The target was the tRNA threonylcarbamoyladenosine biosynthesis protein TsaE from Aminobacterium.

Target sequence: MEITTASPEETKQVGIYMSDHVYPGLSILLYGDLGAGKTMLVRGLGEGLGARGVRSPSFTLINEYNGRLPLAHVDLYRLEKGEEYDLGLSEYLDDGFVMVIEWPDRLNVLPPEDTWILFFDRVSENVRRISFEAKGEKACQKLHALYKELEESKS

Starting binder: MEIRARLLKVRRRDGKIIGVYDYTLGDVTVRAYIIRDEDDDDPRNARILFINRNAENPALALEIIRYVEALVYR

This is the structural model for those sequences.
């Protein structure tokens, strides 16, 4: 599944739509270079969940937010490979968080199920392409529902 | 208001010692993982990873982070 956005505002709106389809224990892996739209999408997701303060810059590895579902925004840019075991990331999933991970290539072991995988590509200055994959039956069903909603919003 | 520290646990893993602390200022808690090699007693070689347990107030979280860095690297 693939969508194209023509502005940062449209990328944020995708995140807002995603908030209606996420569920407790879902991991969302964000692949893409700096400036590809990952943070704008996370801001939209947080806003859609009713979380406060999501647009604040962070010097932290993990930022926990409160909304309709608890949200953990994990930025692994500074992480050394293997350090994720010391942080207990799996406990967030057990505790019912939606866990959004930027720079997931730093992980030794990727989440096997209940995972959305997003690939961000910068097509031009304002145009982004976002490709979606899912692992797990529920993750696939929810992603399909999201895609139908995104297609319907293109009136 | 003063920053309060609470040691949660100490772990040994893969030749490293990991101290896990909660630092609180007001209603904001930052969890710090302070990581050093078992055979390296120089505190300036420690690595710190932070978790912001309440991202609604980034100014207080930053104040805690700066305090912890000054404490550990001095």

Every structure and binding outcome here was predicted by modeling the two proteins together, and none was measured.

Step 1 put K9A+L62E into the binder. K9, on the first strand, had no steady target contact, while L62, on the helix, lay against target F59. Predicted binding was essentially unchanged, so the starting design remained the parent (the best design so far). A9 stayed clear of the target, E62 only grazed target S58, and binder R13 came off target Y85. The leucine's hydrophobic contact was apparently dispensable.

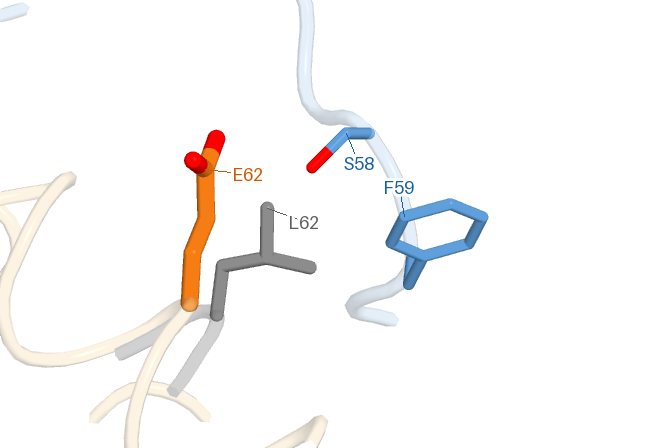
L62E near target S58 and F59, with the old side chain in gray, the new one in orange and target residues in blue. In every panel, a dashed line is a polar contact in that particular model; the text counts only contacts that most of the models share.

Step 2 tried R53W+P58T. R53, in the loop after the fourth strand, lay against target E64 and formed a salt bridge with it; P58, in the helix, had no steady contact. Computed binding went down sharply, with no reliable placement of the binder. Tryptophan cannot replace that charge pair, though removing the proline may also have disturbed the helix.

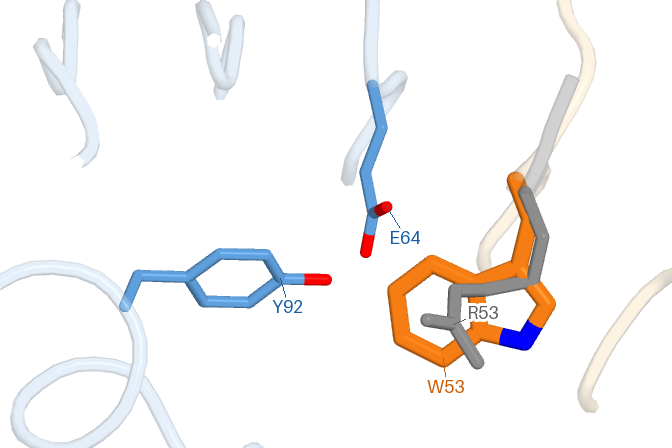
R53W with target E64 and Y92.

In step 3, Y33F+A59E, the third-strand tyrosine had rested on target D86 and L87, and A59, in the helix, had no lasting contact. The variant came out level with the parent in the prediction and was dropped. F33 retained only the L87 contact and E59 found no partner, suggesting that the tyrosine hydroxyl contributed little.

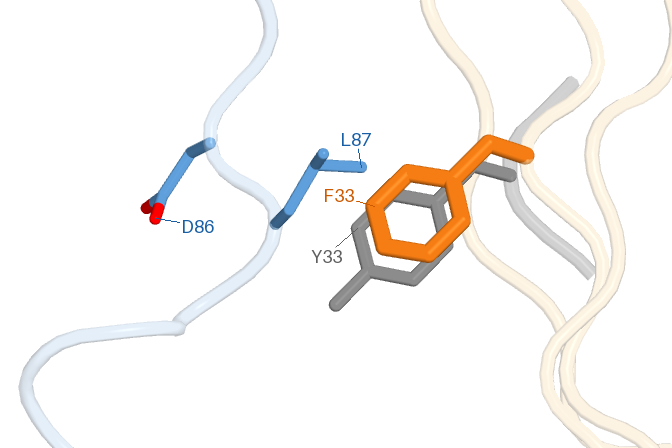
Y33F beside target D86 and L87.

Step 4 combined Y33L+L62E, replacing the ring on target D86 and L87 and the leucine on target F59. This design was predicted to bind far better and became the parent. L33 sat against D86, and E62 just brushed F59. Binder R13 left target Y85, while binder R11 gained a hydrogen bond to that residue's backbone. A smaller side chain at 33 may have let the sheet settle against this helical patch. L62E had appeared in a neutral pair earlier, which hints at Y33L, but neither was tested alone.

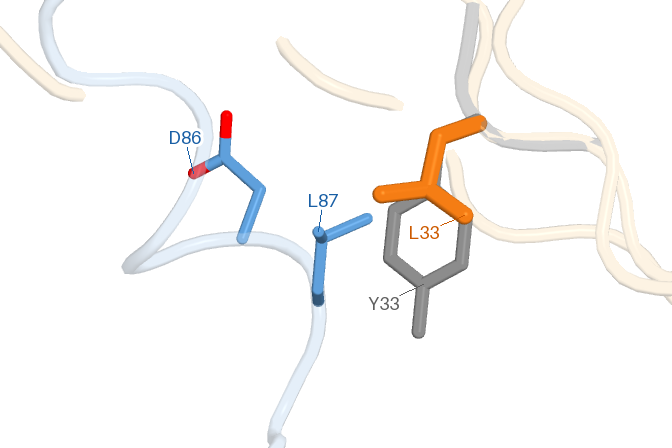
Y33L beside target D86 and L87.

Step 5 was I51M+A55Y. I51, on the fourth strand, touched target I62. A55, in the following loop, nestled against target N63 and Y65 and made a backbone hydrogen bond with target E64. Predicted binding was greatly reduced, and the model could not settle on a complex. Tyrosine may have been too large for alanine's niche, and methionine gave up the branching that suits a strand.

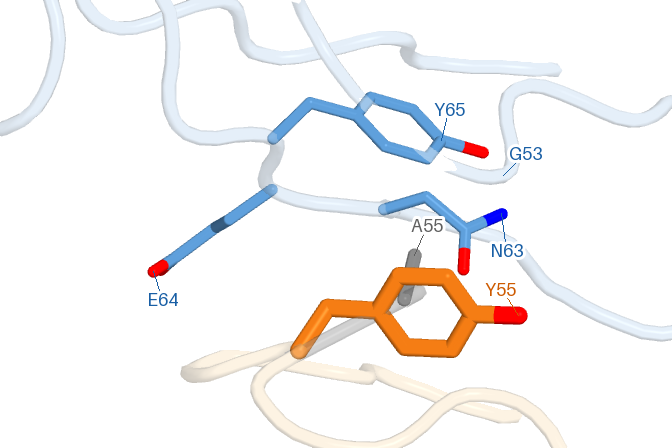
A55Y among target G53, N63, E64 and Y65.

R11H+F50I followed in step 6. R11 had bonded to the backbone of target Y85; F50, on the fourth strand, lay on target T60 and paired backbones with target L61. The variant fell far behind in the prediction, without a trustworthy binding arrangement. Histidine lacks arginine's reach and isoleucine lacks a flat ring, so either could have been responsible.

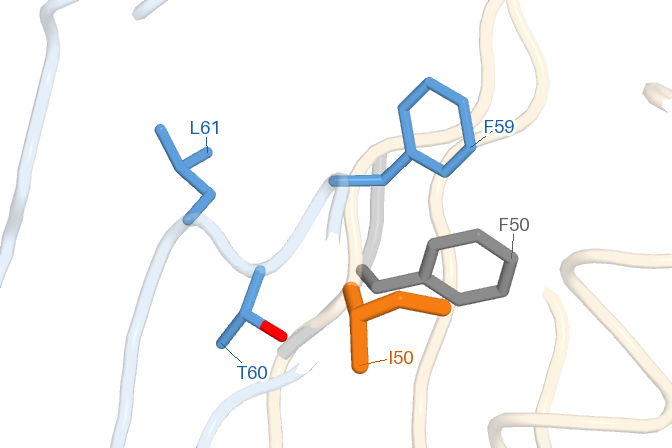
F50I with target F59, T60 and L61.

Step 7, L33M+F50Y, changed the leucine against target D86 and the ring at target T60 and L61. Computed binding went down. Both new residues kept those contacts, and binder E56 gained a salt bridge with target R52, but binder R11 lost its bond to target Y85. The longer methionine might have nudged that part of the sheet, although the pair leaves the cause open.

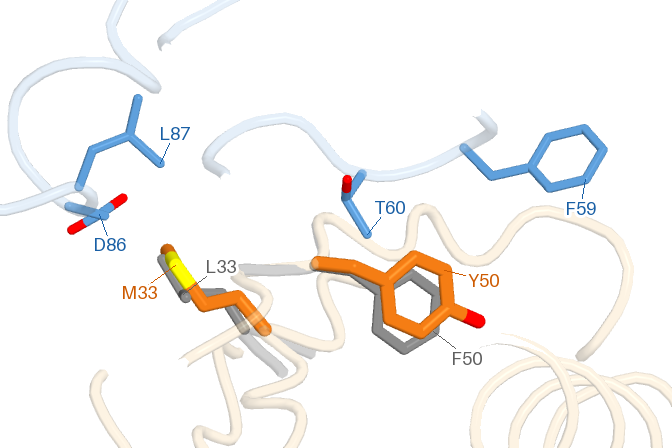
F50Y and L33M with target F59, T60, D86 and L87.

Step 8 introduced R11M+N52Q. R11 held the backbone of target Y85. N52, on the fourth strand, touched target T60 and N63 and made backbone hydrogen bonds with target I62 and E64. The pair was expected to hurt badly, and no dependable complex emerged. Methionine's side chain cannot donate arginine's hydrogen bond, and the longer glutamine may have crowded the paired strands.

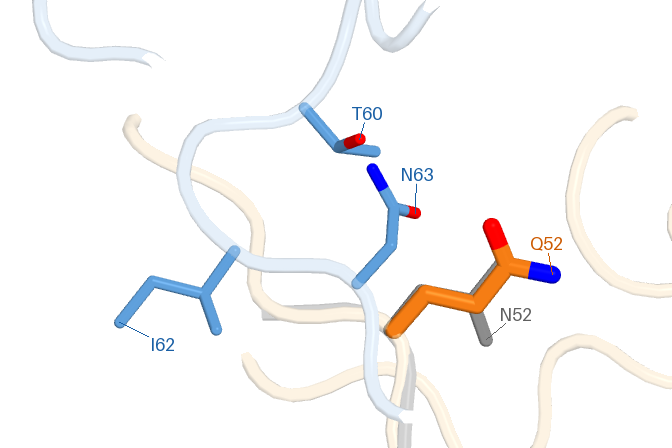
N52Q with target T60, I62 and N63.

In step 9, I48V+A55S, the fourth-strand isoleucine had only skimmed target R78, while A55 sat by target N63, E64 and Y65. The result was predicted to bind worse. V48 had no steady contact. S55 kept the backbone bond and the Y65 contact and added a hydrogen bond to the E64 backbone, but lost N63. The niche may prefer a plain methyl group, or trimming I48 may have carried the cost.

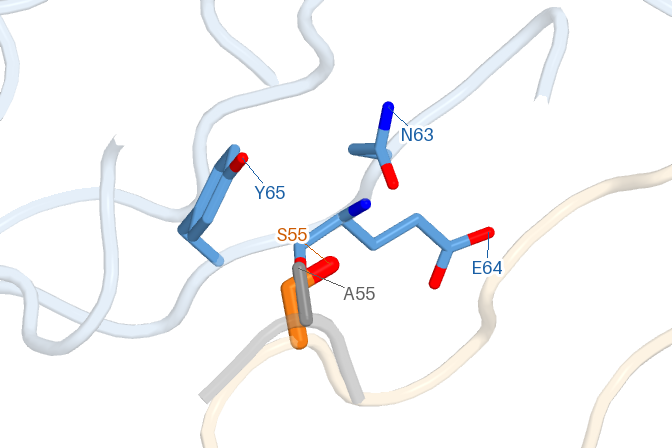
A55S with target N63, E64 and Y65.

Step 10 paired G19P+F50Y. G19, on the second strand, had no steady target contact, and F50 met target T60 and L61. Predicted binding stayed about the same, and the parent was kept. P19 made no contact, while Y50 preserved both of phenylalanine's. Tyrosine thus seemed acceptable here, casting more suspicion on L33M in step 7.

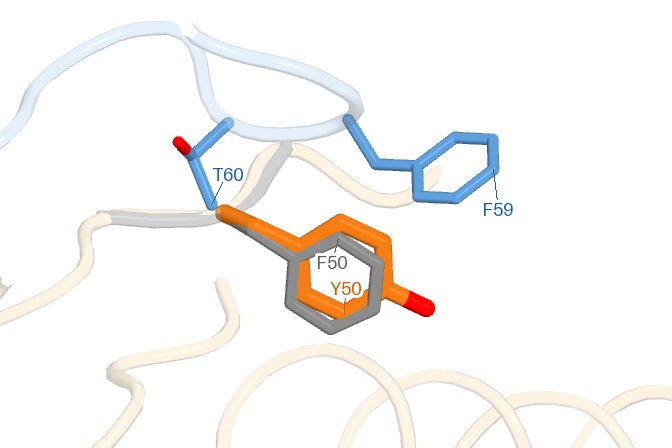
F50Y beside target F59 and T60.

Step 11, A61G+Y73R, changed two helix residues that had no steady contact with the target. Computed binding went up, and this became the parent. Neither new residue engaged the target, and binder N52 lost its contacts with target T60 and N63 while keeping its backbone bonds. The contacts do not explain the gain.

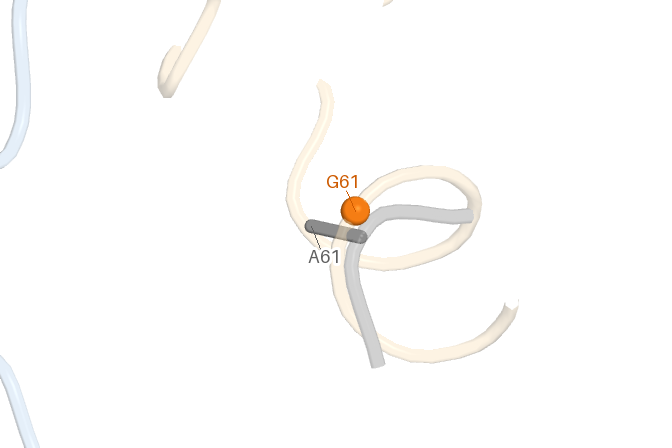
A61G, with no target residue close enough to be drawn.

Step 12 tested L33F+F50Y, at the leucine on target D86 and the phenylalanine at target T60 and L61. Predicted binding was severely reduced, and the binder's position became uncertain. Since F50Y had been tolerated in step 10, a bulky ring returning to 33 was the likelier problem, though the parent had changed since then.

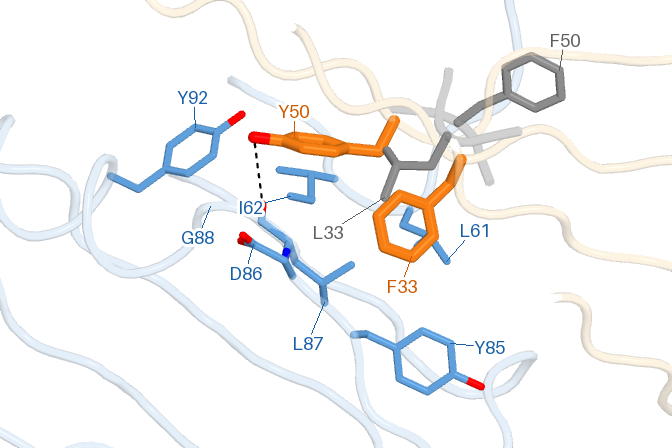
F50Y and L33F with target L61, I62, Y85, D86, L87, G88 and Y92.

R11K+L33Q, step 13, altered the residues touching the target Y85 backbone and target D86, respectively. It came out far behind in the prediction. K11 formed a salt bridge with D86, and Q33 hydrogen-bonded to the D86 backbone. However, binder R13 lost its own D86 salt bridge, binder I35 left target E83, and binder R47 no longer lay against target E80. The new polar bonds seem to have displaced a better arrangement.

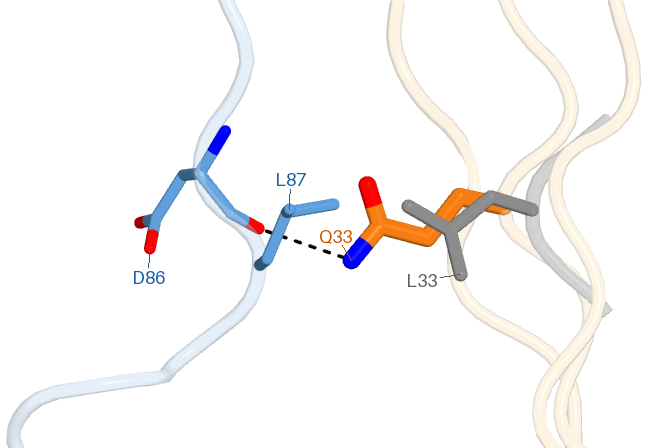
L33Q beside target D86 and L87.

Step 14 made N52H+E62D. N52 paired backbones with target I62 and E64, and in this parent binder E62 formed a salt bridge with target R55. The mutations were expected to hurt. H52 kept the backbone bonds and touched target N63, but D62 hardly reached R55. Aspartate was probably too short for the salt bridge, though histidine's bulk could also have contributed.

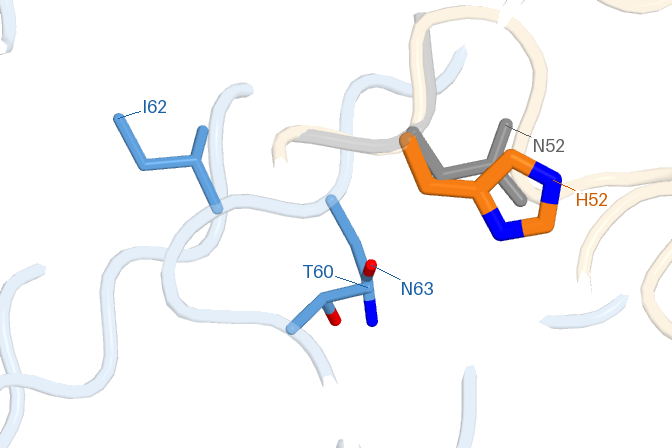
N52H with target T60, I62 and N63.

Step 15 was I35F+I51V. I35, on the third strand, rested on target E83, and I51 now touched both target I62 and E64. The variant was predicted to bind worse. F35 reached E83 and also target D86, V51 kept only I62, and binder P58 came away from target R55. The extra reach at 35 apparently did not compensate for the losses, or was itself a poor fit.

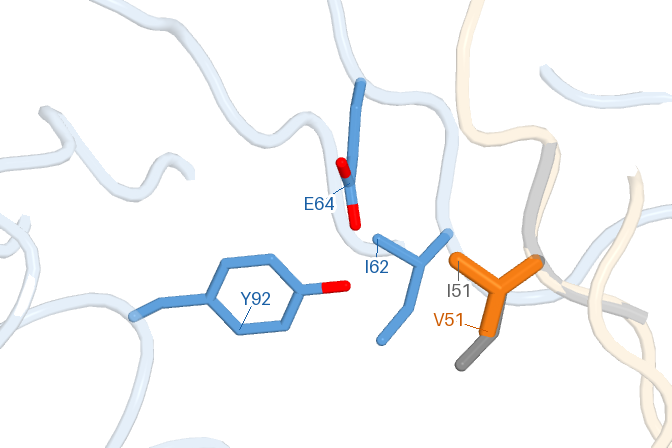
I51V with target I62, E64 and Y92.

Step 16 brought L33F+Y67R. L33 lay on target D86, and Y67, in the helix, had no steady contact. Computed binding dropped. F33 shifted to target L87, R67 found no partner, and binder R11 gained a bond to the D86 backbone. Meanwhile binder I35 lost target E83, binder L49 lost target L61, and binder R47 lost its salt bridge with target E80. As in step 12, the ring may have pushed the sheet out of position.

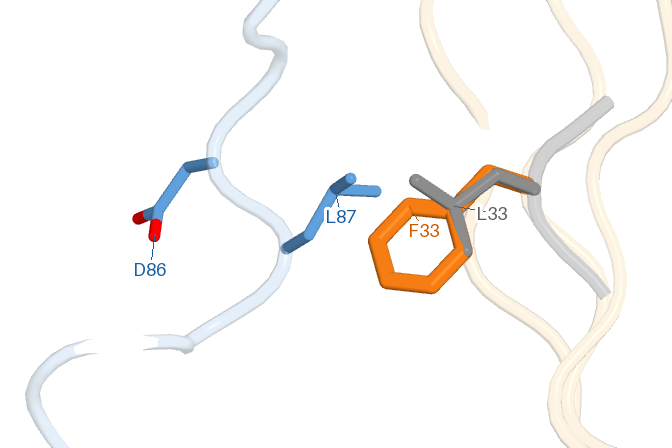
L33F beside target D86 and L87.

In step 17, I18T+F50S, the second-strand isoleucine had lightly touched target D86, and F50 met target T60 and L61. Predicted binding was much reduced, with no convincing complex. Serine removed the ring that likely supported the strand pairing, although a more polar residue at 18 could have mattered too.

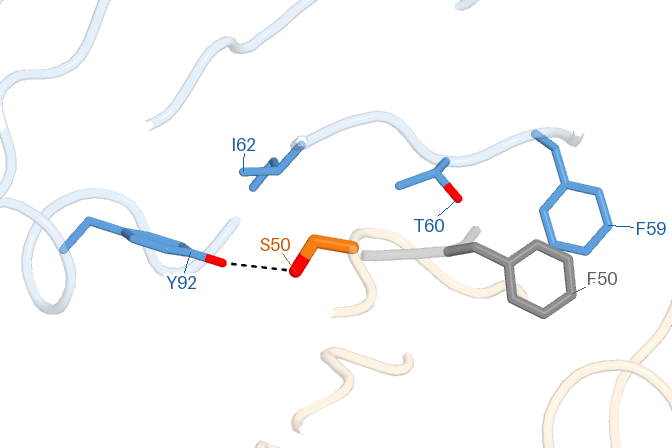
F50S with target F59, T60, I62 and Y92.

The best design was the parent from step 11, carrying Y33L+A61G+L62E+Y73R. It was predicted to bind far better than the start, with a confidently modeled interface.

Final binder: MEIRARLLKVRRRDGKIIGVYDYTLGDVTVRALIIRDEDDDDPRNARILFINRNAENPALGEEIIRYVEALVRR

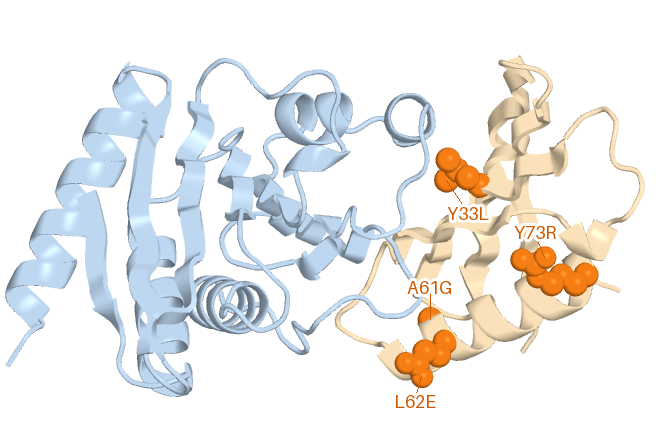
The final complex, with the target in pale blue, the binder in pale orange and side chains that differ from the start as orange spheres.

For this target, the predictions favored a binder strand and loop making backbone bonds to target L61, I62 and E64. On the binder, that meant an aromatic residue at 50, isoleucine at 51, asparagine at 52 and a small alanine at 55, with R53 pairing with target E64.

Against the target's acidic patch, they favored arginines beside aliphatic side chains: binder R47 at target E80 and E83, R13 at target D86, and R11 at the target Y85 backbone, with binder L33, I35 and L49 filling in. On the binder helix, glutamate at 62 reached target R55 and I65 covered target F59.

The predictions argued against a ring, methionine or glutamine at binder 33, losing the ring at 50, replacing R11 or R53, and enlarging 52 or 55. Because all mutations came in pairs, these preferences remain inferences, and new contacts did not help when established ones were lost alongside them.